User: Which surface of the KEOPS complex subunit from Thermoplasmatales archaeon SG8-52-4 does this antibody Fv cover?

Target: MKSFQNRWGEIMDFKCDIIIEFDTDEKVKNVKKSIEVDNFDFVTLKVIGKKLEAHIKAKSISSLLHTLDDYLACISIASNIVD

Starting Fv: VH: EVQLVESGGGLVQPGGSLRLSCAASGFNFRFRNMNWVRQAPGKGLEWVGFIRAGGKSDTTEYSTSVKGRFTISRDNSKNTLYLQMNSLRAEDTAVYYCARYYGIPLLAFWGQGTLVTVSS VL: DIQMTQSPSSLSASVGDRVTITCRASSSLGVRHWYQQKPGKAPKLLIYDVVSLASGVPSRFSGSGSGTDYTLTISSLQPEDFATYYCQQDDRGSATFGQGTKLEIK

Predicted starting complex, target first:
Amino acid sequence: MKSFQNRWGEIMDFKCDIIIEFDTDEKVKNVKKSIEVDNFDFVTLKVIGKKLEAHIKAKSISSLLHTLDDYLACISIASNIVD
Amino acid sequence: EVQLVESGGGLVQPGGSLRLSCAASGFNFRFRNMNWVRQAPGKGLEWVGFIRAGGKSDTTEYSTSVKGRFTISRDNSKNTLYLQMNSLRAEDTAVYYCARYYGIPLLAFWGQGTLVTVSS
Amino acid sequence: DIQMTQSPSSLSASVGDRVTITCRASSSLGVRHWYQQKPGKAPKLLIYDVVSLASGVPSRFSGSGSGTDYTLTISSLQPEDFATYYCQQDDRGSATFGQGTKLEIK
Repeated sequence: MKSFQNRWGEIMDFKCDIIIEFDTDEKVKNVKKSIEVDNFDFVTLKVIGKKLEAHIKAKSISSLLHTLDDYLACISIASNIVD
Repeated sequence: EVQLVESGGGLVQPGGSLRLSCAASGFNFRFRNMNWVRQAPGKGLEWVGFIRAGGKSDTTEYSTSVKGRFTISRDNSKNTLYLQMNSLRAEDTAVYYCARYYGIPLLAFWGQGTLVTVSS
Repeated sequence: DIQMTQSPSSLSASVGDRVTITCRASSSLGVRHWYQQKPGKAPKLLIYDVVSLASGVPSRFSGSGSGTDYTLTISSLQPEDFATYYCQQDDRGSATFGQGTKLEIK
């Protein structure tokens, strides 16, 4: 039997949706293509026009912050390389 | 499948230098932070340092036990991580592992290690 | 400076026993993981982010905890669980490991 406190702890998925807009549709597609090969359980990516939408989930705020940092660093590197 | 293979370990005298390599495959190496972790014989795990993806020199961090003596670098064109070890001491004797982040800041993928022995 | 205190440092138990290993961190702000290491092998990720089982890890392993204290539990010890277990906290890329718990099967 689970207590309500344990049940509330078990519903501790933290979510962050982040949208980054690029100058062109082609840039967005190329950036997504270059980084998504390693995105598995933690990040889901979508392209909508010039926007790259990321859905990020974590079990703690600290994990969410660290995943965001990694994702944004990856985006920064890819955007500097891809036309 | 992710593979990490360390090399360059061996016997070296105190005060000497040695460079370790970690060959990476199975992932997009240039986008991933990489770590070195060591384990002295019969002892626990000790983090050595990391290098961030896309790095400048100021994107490395080191444990206090090695700061100023060890330098982490990477060659993204060769998918290779390096550890330059200078001014080696007996207490640097250990198996050295390279390890990779996996999204969340966790060390999910490890190599098999390379042994460094610092002895007269 | 993050400090990780792991207890016990060694433990003997029988097959089928329930085993609990604890770890106390000096700070509650890091991300917390558990590793298993068998002699002559690299560490293997067991549990990440306190409670999440890594791929391929048997369900007899579980993690729990909050704040500065967290635990690894093996609900029914198996012979292949003979190993050393490490807790680890990551804080902004730097990692700190506990001293390890050597688990021996009677």

Model: It covers a largely helical face, including target Ser34, Ile35 and the stretch from Ser62 to Ile81, plus loops bearing Asp38, Phe40, Phe42 and Lys59. Hydrophobic patches lie among polar and acidic groups. Numbering runs sequentially along each chain, without an antibody scheme. Every structure and binding outcome here is computed, and none is measured.

User: With the starting Fv as the reference, what does light-chain Gly30Tyr do?

Model: Predicted affinity is essentially unchanged. Glycine only grazes target Ser62, and the much larger tyrosine does no more.

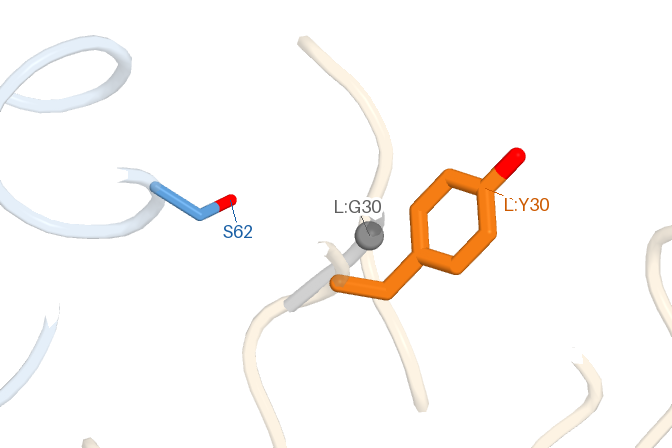
Light-chain Gly30Tyr near target Ser62, with the old side chain gray, the new one orange and target residues blue. Here and below, any dashes link polar atoms that lie close in one sampled model; the text goes by what most predictions agree on, which may be fewer bonds.

User: And heavy-chain Phe27Gly?

Model: Predicted affinity holds steady. Either residue just brushes target Asp38, so the ring seems to contribute little. Elsewhere, heavy-chain Tyr102 gains contact with target Asn39, and light-chain Asp49 loses its hydrogen bond to target Ser60.

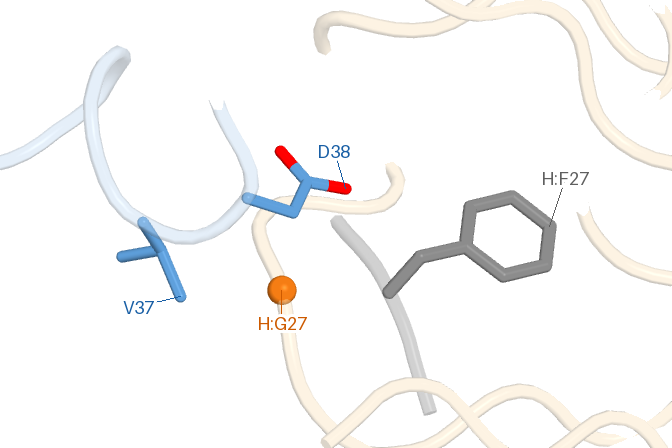
Heavy-chain Phe27Gly beside target Val37 and Asp38.

User: What about heavy-chain Asn28Asp with Phe31Tyr?

Model: The pair leaves predicted affinity about level. Asp28 lacks asparagine's hydrogen bond to the target Ser34 backbone, while Tyr31 gives up target Ile35 and Cys74 and reaches Ile81. The pose shifts, bringing heavy-chain Leu106 and Ala108 against target Phe40, which may offset the losses.

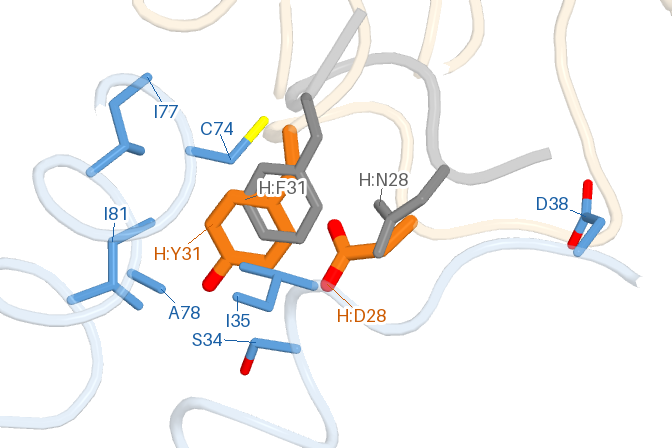
Heavy-chain Asn28Asp and Phe31Tyr with target Ser34, Ile35, Cys74 and Ile81.

User: How does light-chain Asp49Asn fare?

Model: Predicted affinity falls. The CDR-L2 aspartate rests against target Lys59 and hydrogen-bonds to its backbone and to Ser60 and Ser63. Asparagine yields no reliable pose, so its contacts are unknown. Since the two are similar in size, the site probably favors a charged carboxylate that accepts hydrogen bonds through both oxygens.

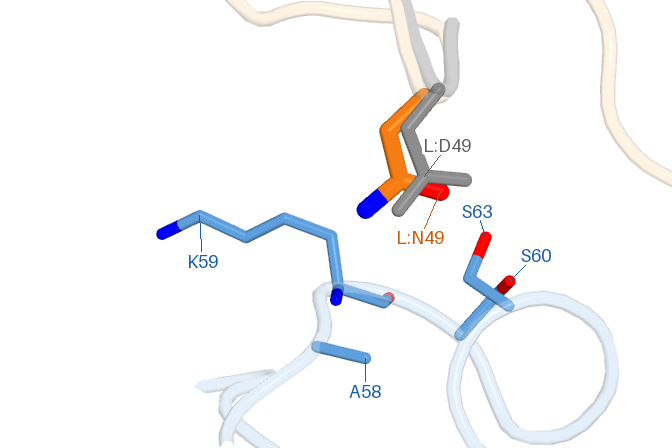
Light-chain Asp49Asn, laid onto the reference pose, near target Lys59, Ser60 and Ser63.

User: And heavy-chain Asn28Lys with light-chain Val31Ala?

Model: Predicted affinity hardly moves. Lys28 keeps the bond to the target Ser34 backbone and adds contact with Val37. Ala31 loses valine's close fit against target Ser62, Ser63 and His66. The pose shifts, and gains and losses may cancel.

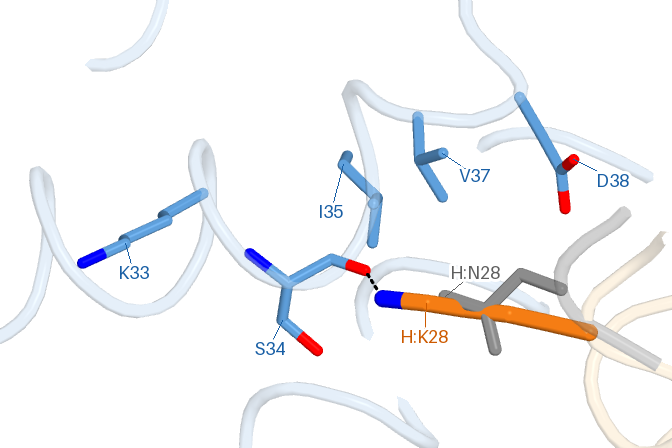
Heavy-chain Asn28Lys near target Ser34 and Val37.

User: What comes of heavy-chain Phe31Leu?

Model: Predicted affinity rises, and this design becomes the reference. Both CDR-H1 side chains sit against target Ser34, Ile35, Cys74, Ile77 and Ala78, so the contacts don't explain the gain. The smaller, more flexible leucine may fit this mostly nonpolar patch more easily.

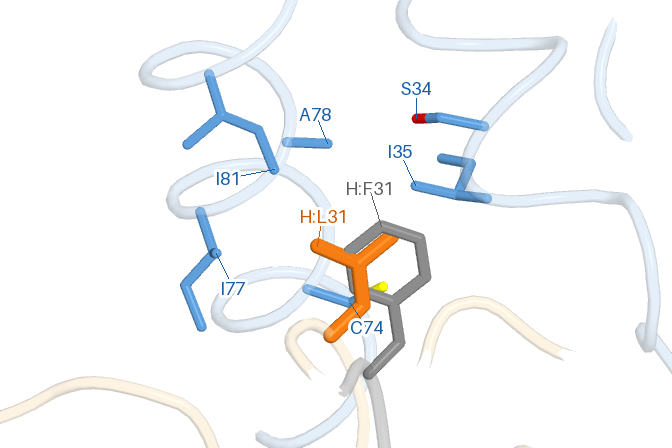
Heavy-chain Phe31Leu among target Ser34, Ile35, Cys74, Ile77 and Ala78.

User: What about heavy-chain Phe27Gln with light-chain Asp49Gly?

Model: Predicted affinity falls sharply, and no dependable pose emerges. Phe27 only skims target Asp38, whereas Asp49 bonds to target Lys59 and Ser63, using a side chain glycine lacks. The single edits at these positions make Asp49 the likelier cause, though this pair cannot establish that.

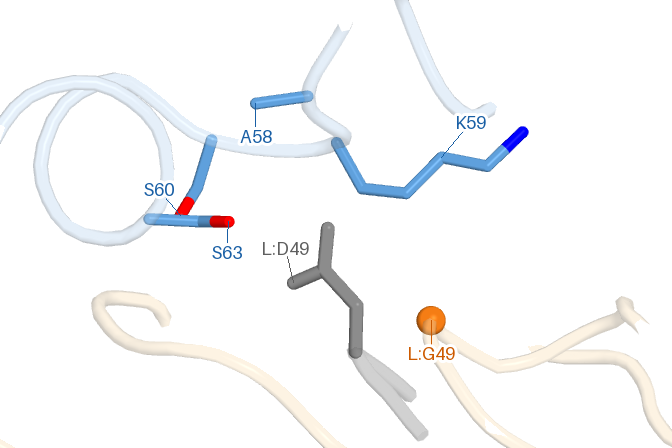
Light-chain Asp49Gly near target Lys59, Ser60 and Ser63.

User: And heavy-chain Gly103Thr with light-chain Asp49His?

Model: These edits are predicted to weaken binding. Thr103, like glycine, makes only glancing contact around target Asp70. His49 loses aspartate's hydrogen bonds and merely brushes target Ser63, His66 and Thr67. In the shifted pose, heavy-chain Leu31 also leaves target Cys74. The missing carboxylate is a plausible cause, but is not isolated here.

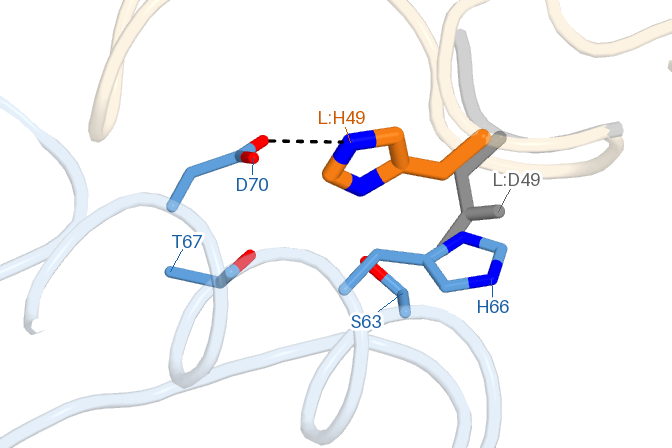
Light-chain Asp49His near target Ser63, His66 and Thr67, with the old binder laid onto the new pose.

User: How about heavy-chain Arg52Tyr with Tyr102His?

Model: Predicted affinity stays much the same. Position 52 trades a faint contact with target Asp69 for one with Ala73. His102 still lies along target Asp38, Asn39 and Phe40, though of tyrosine's backbone hydrogen bonds it keeps only that to Asp38. Another polar ring seems acceptable here.

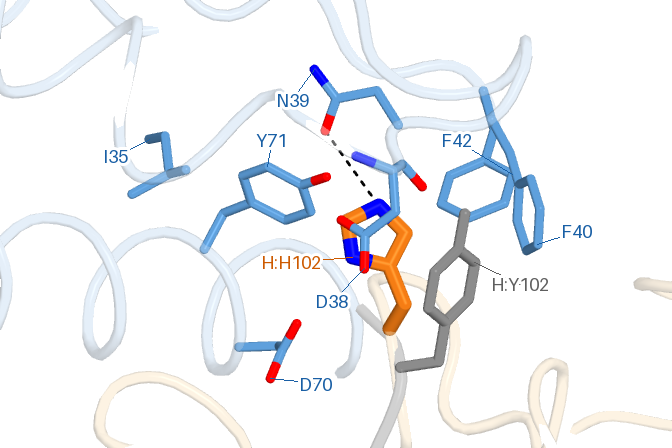
Heavy-chain Tyr102His beside target Asp38, Asn39 and Phe40.

User: What follows from heavy-chain Leu31Gly with light-chain Asp49Glu?

Model: Predicted affinity is far lower, with no trustworthy pose. Glycine removes the side chain covering target Ile35, Cys74 and Ile77. Glutamate keeps the charge but may be too long for aspartate's bonds to target Lys59 and Ser63. Either edit, or both, could be responsible.

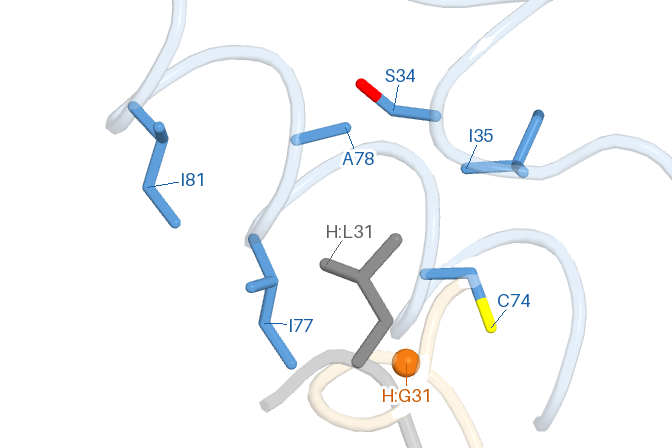
Heavy-chain Leu31Gly at target Ile35, Cys74, Ile77 and Ala78.

User: And light-chain Arg92Tyr?

Model: There is no clear change in predicted affinity. Tyrosine settles against target His66, which arginine only grazes, but the pose shifts and the added contact brings no evident benefit.

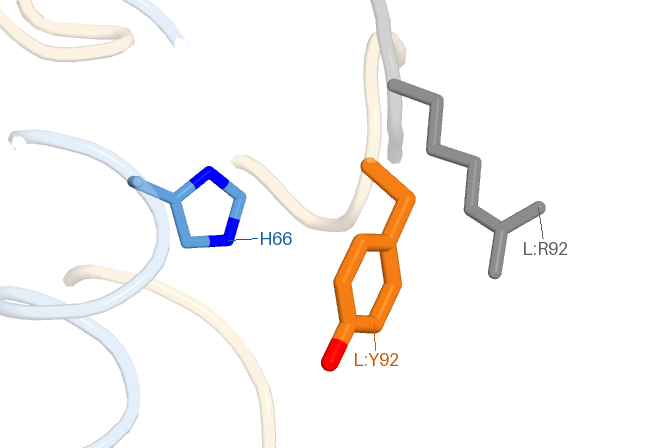
Light-chain Arg92Tyr beside target His66.

User: What do heavy-chain Gly55Leu and Gly103Phe do?

Model: Together they are expected to enhance affinity, making this the new reference. Neither glycine engages the target much. Leu55 in CDR-H2 now reaches target Ile77 and Asn80, while Phe103 in CDR-H3 nestles against Val43, Asp70, Tyr71 and Cys74. Both plausibly bury more nonpolar surface. Heavy-chain Arg52 also gains a salt bridge to target Asp70, as heavy-chain Arg32 loses its bridge to Asp38.

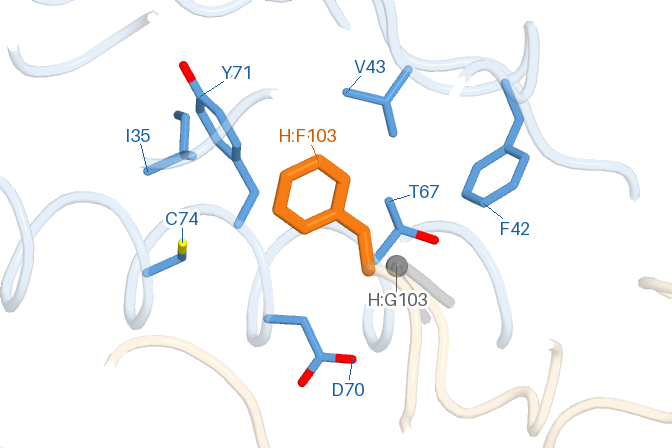
Heavy-chain Gly103Phe among target Val43, Asp70, Tyr71 and Cys74.

User: What about heavy-chain Tyr102Arg?

Model: Predicted affinity is lower. Tyrosine hydrogen-bonds to the target Asp38 backbone and lies against Asp38, Phe40 and Phe42, whereas arginine keeps only Phe42. Given the earlier histidine design, a polar ring seems to suit this loop better than a long positive chain, despite the nearby acids.

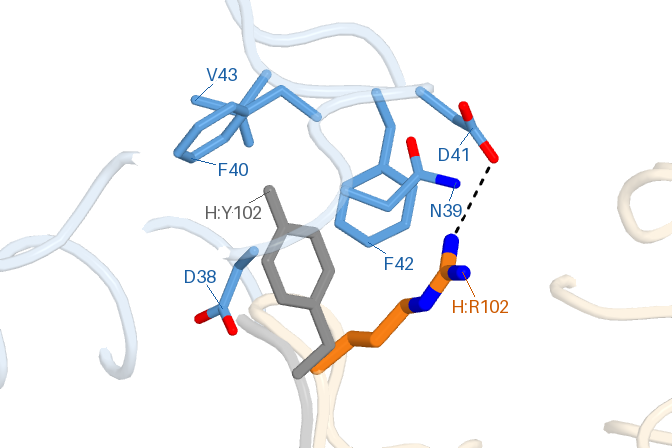
Heavy-chain Tyr102Arg near target Asp38, Phe40 and Phe42.

User: And heavy-chain Arg32Tyr?

Model: The edit is predicted to destabilize the complex. A hydrogen bond to the target Ile35 backbone gives way to one to the Glu36 backbone, which hardly explains the drop. Arginine's charge may help near target Glu36 and Asp38, even without a salt bridge.

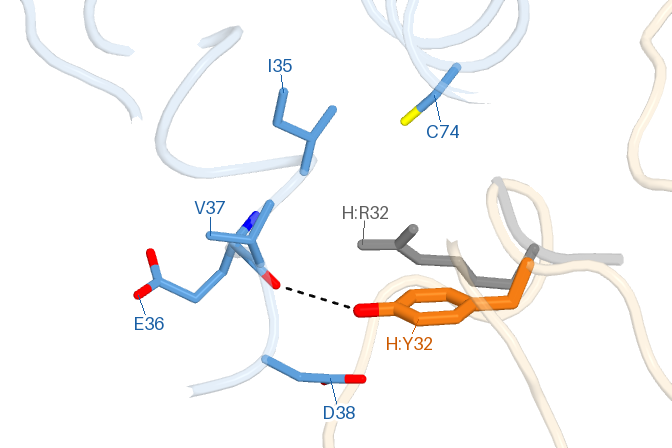
Heavy-chain Arg32Tyr beside target Ile35, Glu36 and Asp38.

User: How do heavy-chain Phe103Ile and Ile104Tyr fare?

Model: They are expected to reduce affinity. Ile103 keeps target Asp70 and Tyr71 and adds Thr67, but loses Val43 and Cys74. Tyr104 retains target Phe42 and Thr67 and adds His66 and Asp70. Isoleucine may reach less deeply, or tyrosine may crowd the helix.

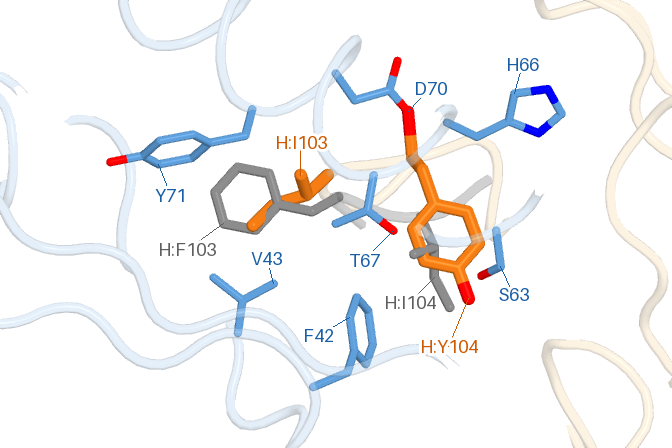
Heavy-chain Phe103Ile and Ile104Tyr with target Phe42, Val43, His66, Thr67, Asp70 and Tyr71.

User: What about heavy-chain Phe103Ser?

Model: Predicted affinity falls. Serine touches target Asp70 but leaves Val43, Tyr71 and Cys74, and heavy-chain Arg52 loses its salt bridge to Asp70. With heavy-chain Leu55 still present, this design shows that Phe103 itself contributes, probably by filling a hydrophobic pocket.

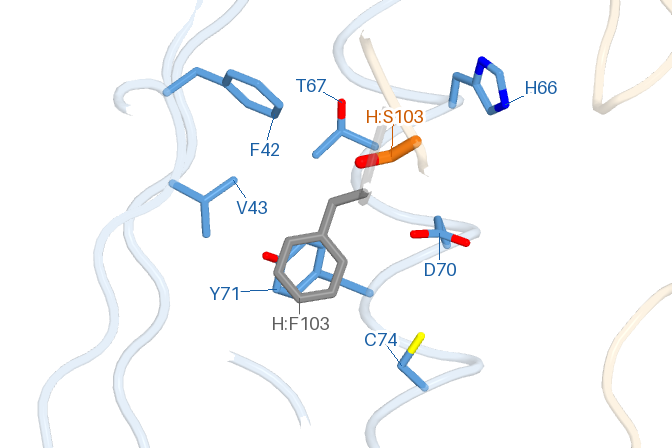
Heavy-chain Phe103Ser among target Val43, Asp70, Tyr71 and Cys74.

User: And heavy-chain Leu31Ile with Gly54His?

Model: Predicted affinity is higher, so the reference takes both edits. Ile31 keeps target Ile35 and Ile77 but loses Ser34, Cys74 and Ala78. His54, like glycine, only skims Ile77. Heavy-chain Asn28 gains a hydrogen bond to target Ser34, which may help, but the contacts give no clear explanation and neither edit can be credited alone.

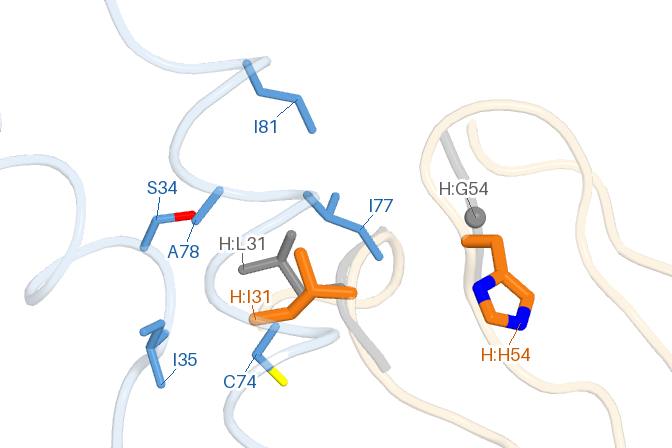
Heavy-chain Leu31Ile and Gly54His near target Ser34, Ile35 and Ile77.

User: What does heavy-chain Pro105Ala do?

Model: It is predicted to strengthen binding and is carried forward. Neither residue keeps a stable contact with the target here, so the effect appears indirect. Removing proline's backbone constraint may let neighboring CDR-H3 residues settle more favorably.

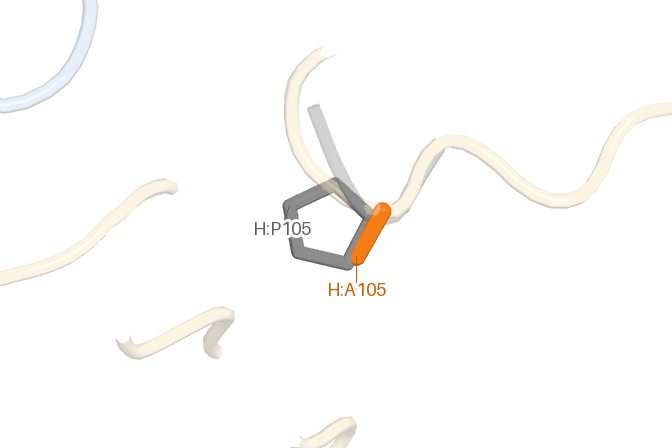
Heavy-chain Pro105Ala, with no target residue close enough to be drawn.

User: Which design is best overall?

Model: This last one, whose predicted affinity is far higher than the starting Fv's and whose interface is modelled with confidence. It carries heavy-chain Phe31Ile, Gly54His, Gly55Leu, Gly103Phe and Pro105Ala, with the light chain unchanged.

Final Fv: VH: EVQLVESGGGLVQPGGSLRLSCAASGFNFRIRNMNWVRQAPGKGLEWVGFIRAHLKSDTTEYSTSVKGRFTISRDNSKNTLYLQMNSLRAEDTAVYYCARYYFIALLAFWGQGTLVTVSS VL: DIQMTQSPSSLSASVGDRVTITCRASSSLGVRHWYQQKPGKAPKLLIYDVVSLASGVPSRFSGSGSGTDYTLTISSLQPEDFATYYCQQDDRGSATFGQGTKLEIK

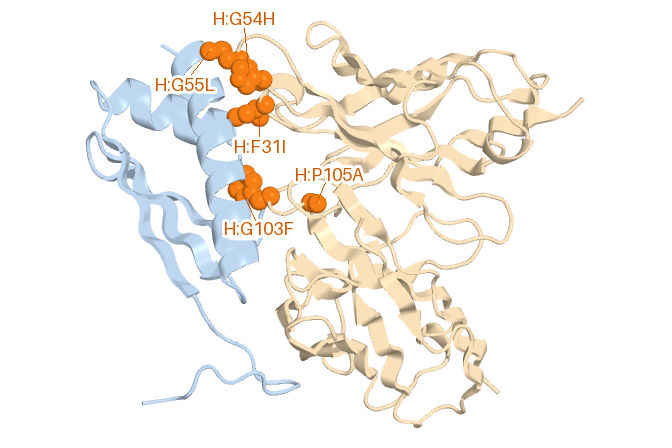
The whole final complex, with the target pale blue, the binder pale orange and side chains that differ from the start as orange spheres.

User: What does this target want from a binder?

Model: The predictions favor hydrophobic contacts framed by well-placed polar groups. In the heavy chain, that means phenylalanine at 103 against target Val43, Tyr71 and Cys74, and a branched aliphatic residue at 31 against Ile35 and Ile77. They also favor a polar ring at 102 along the target Asp38 loop, arginine at 32, and alanine over proline at 105. Heavy-chain His54 and Leu55 arrive only in paired edits, so their own value is uncertain.

In the light chain, they favor Asp49 beside target Lys59 and Ser63, since every design replacing it has lower predicted affinity. They also argue against shrinking heavy-chain Phe103, or placing arginine at heavy-chain 102 or tyrosine at heavy-chain 32. Aromatic rings at heavy-chain 27 and light-chain 30 or 92 bring little predicted benefit.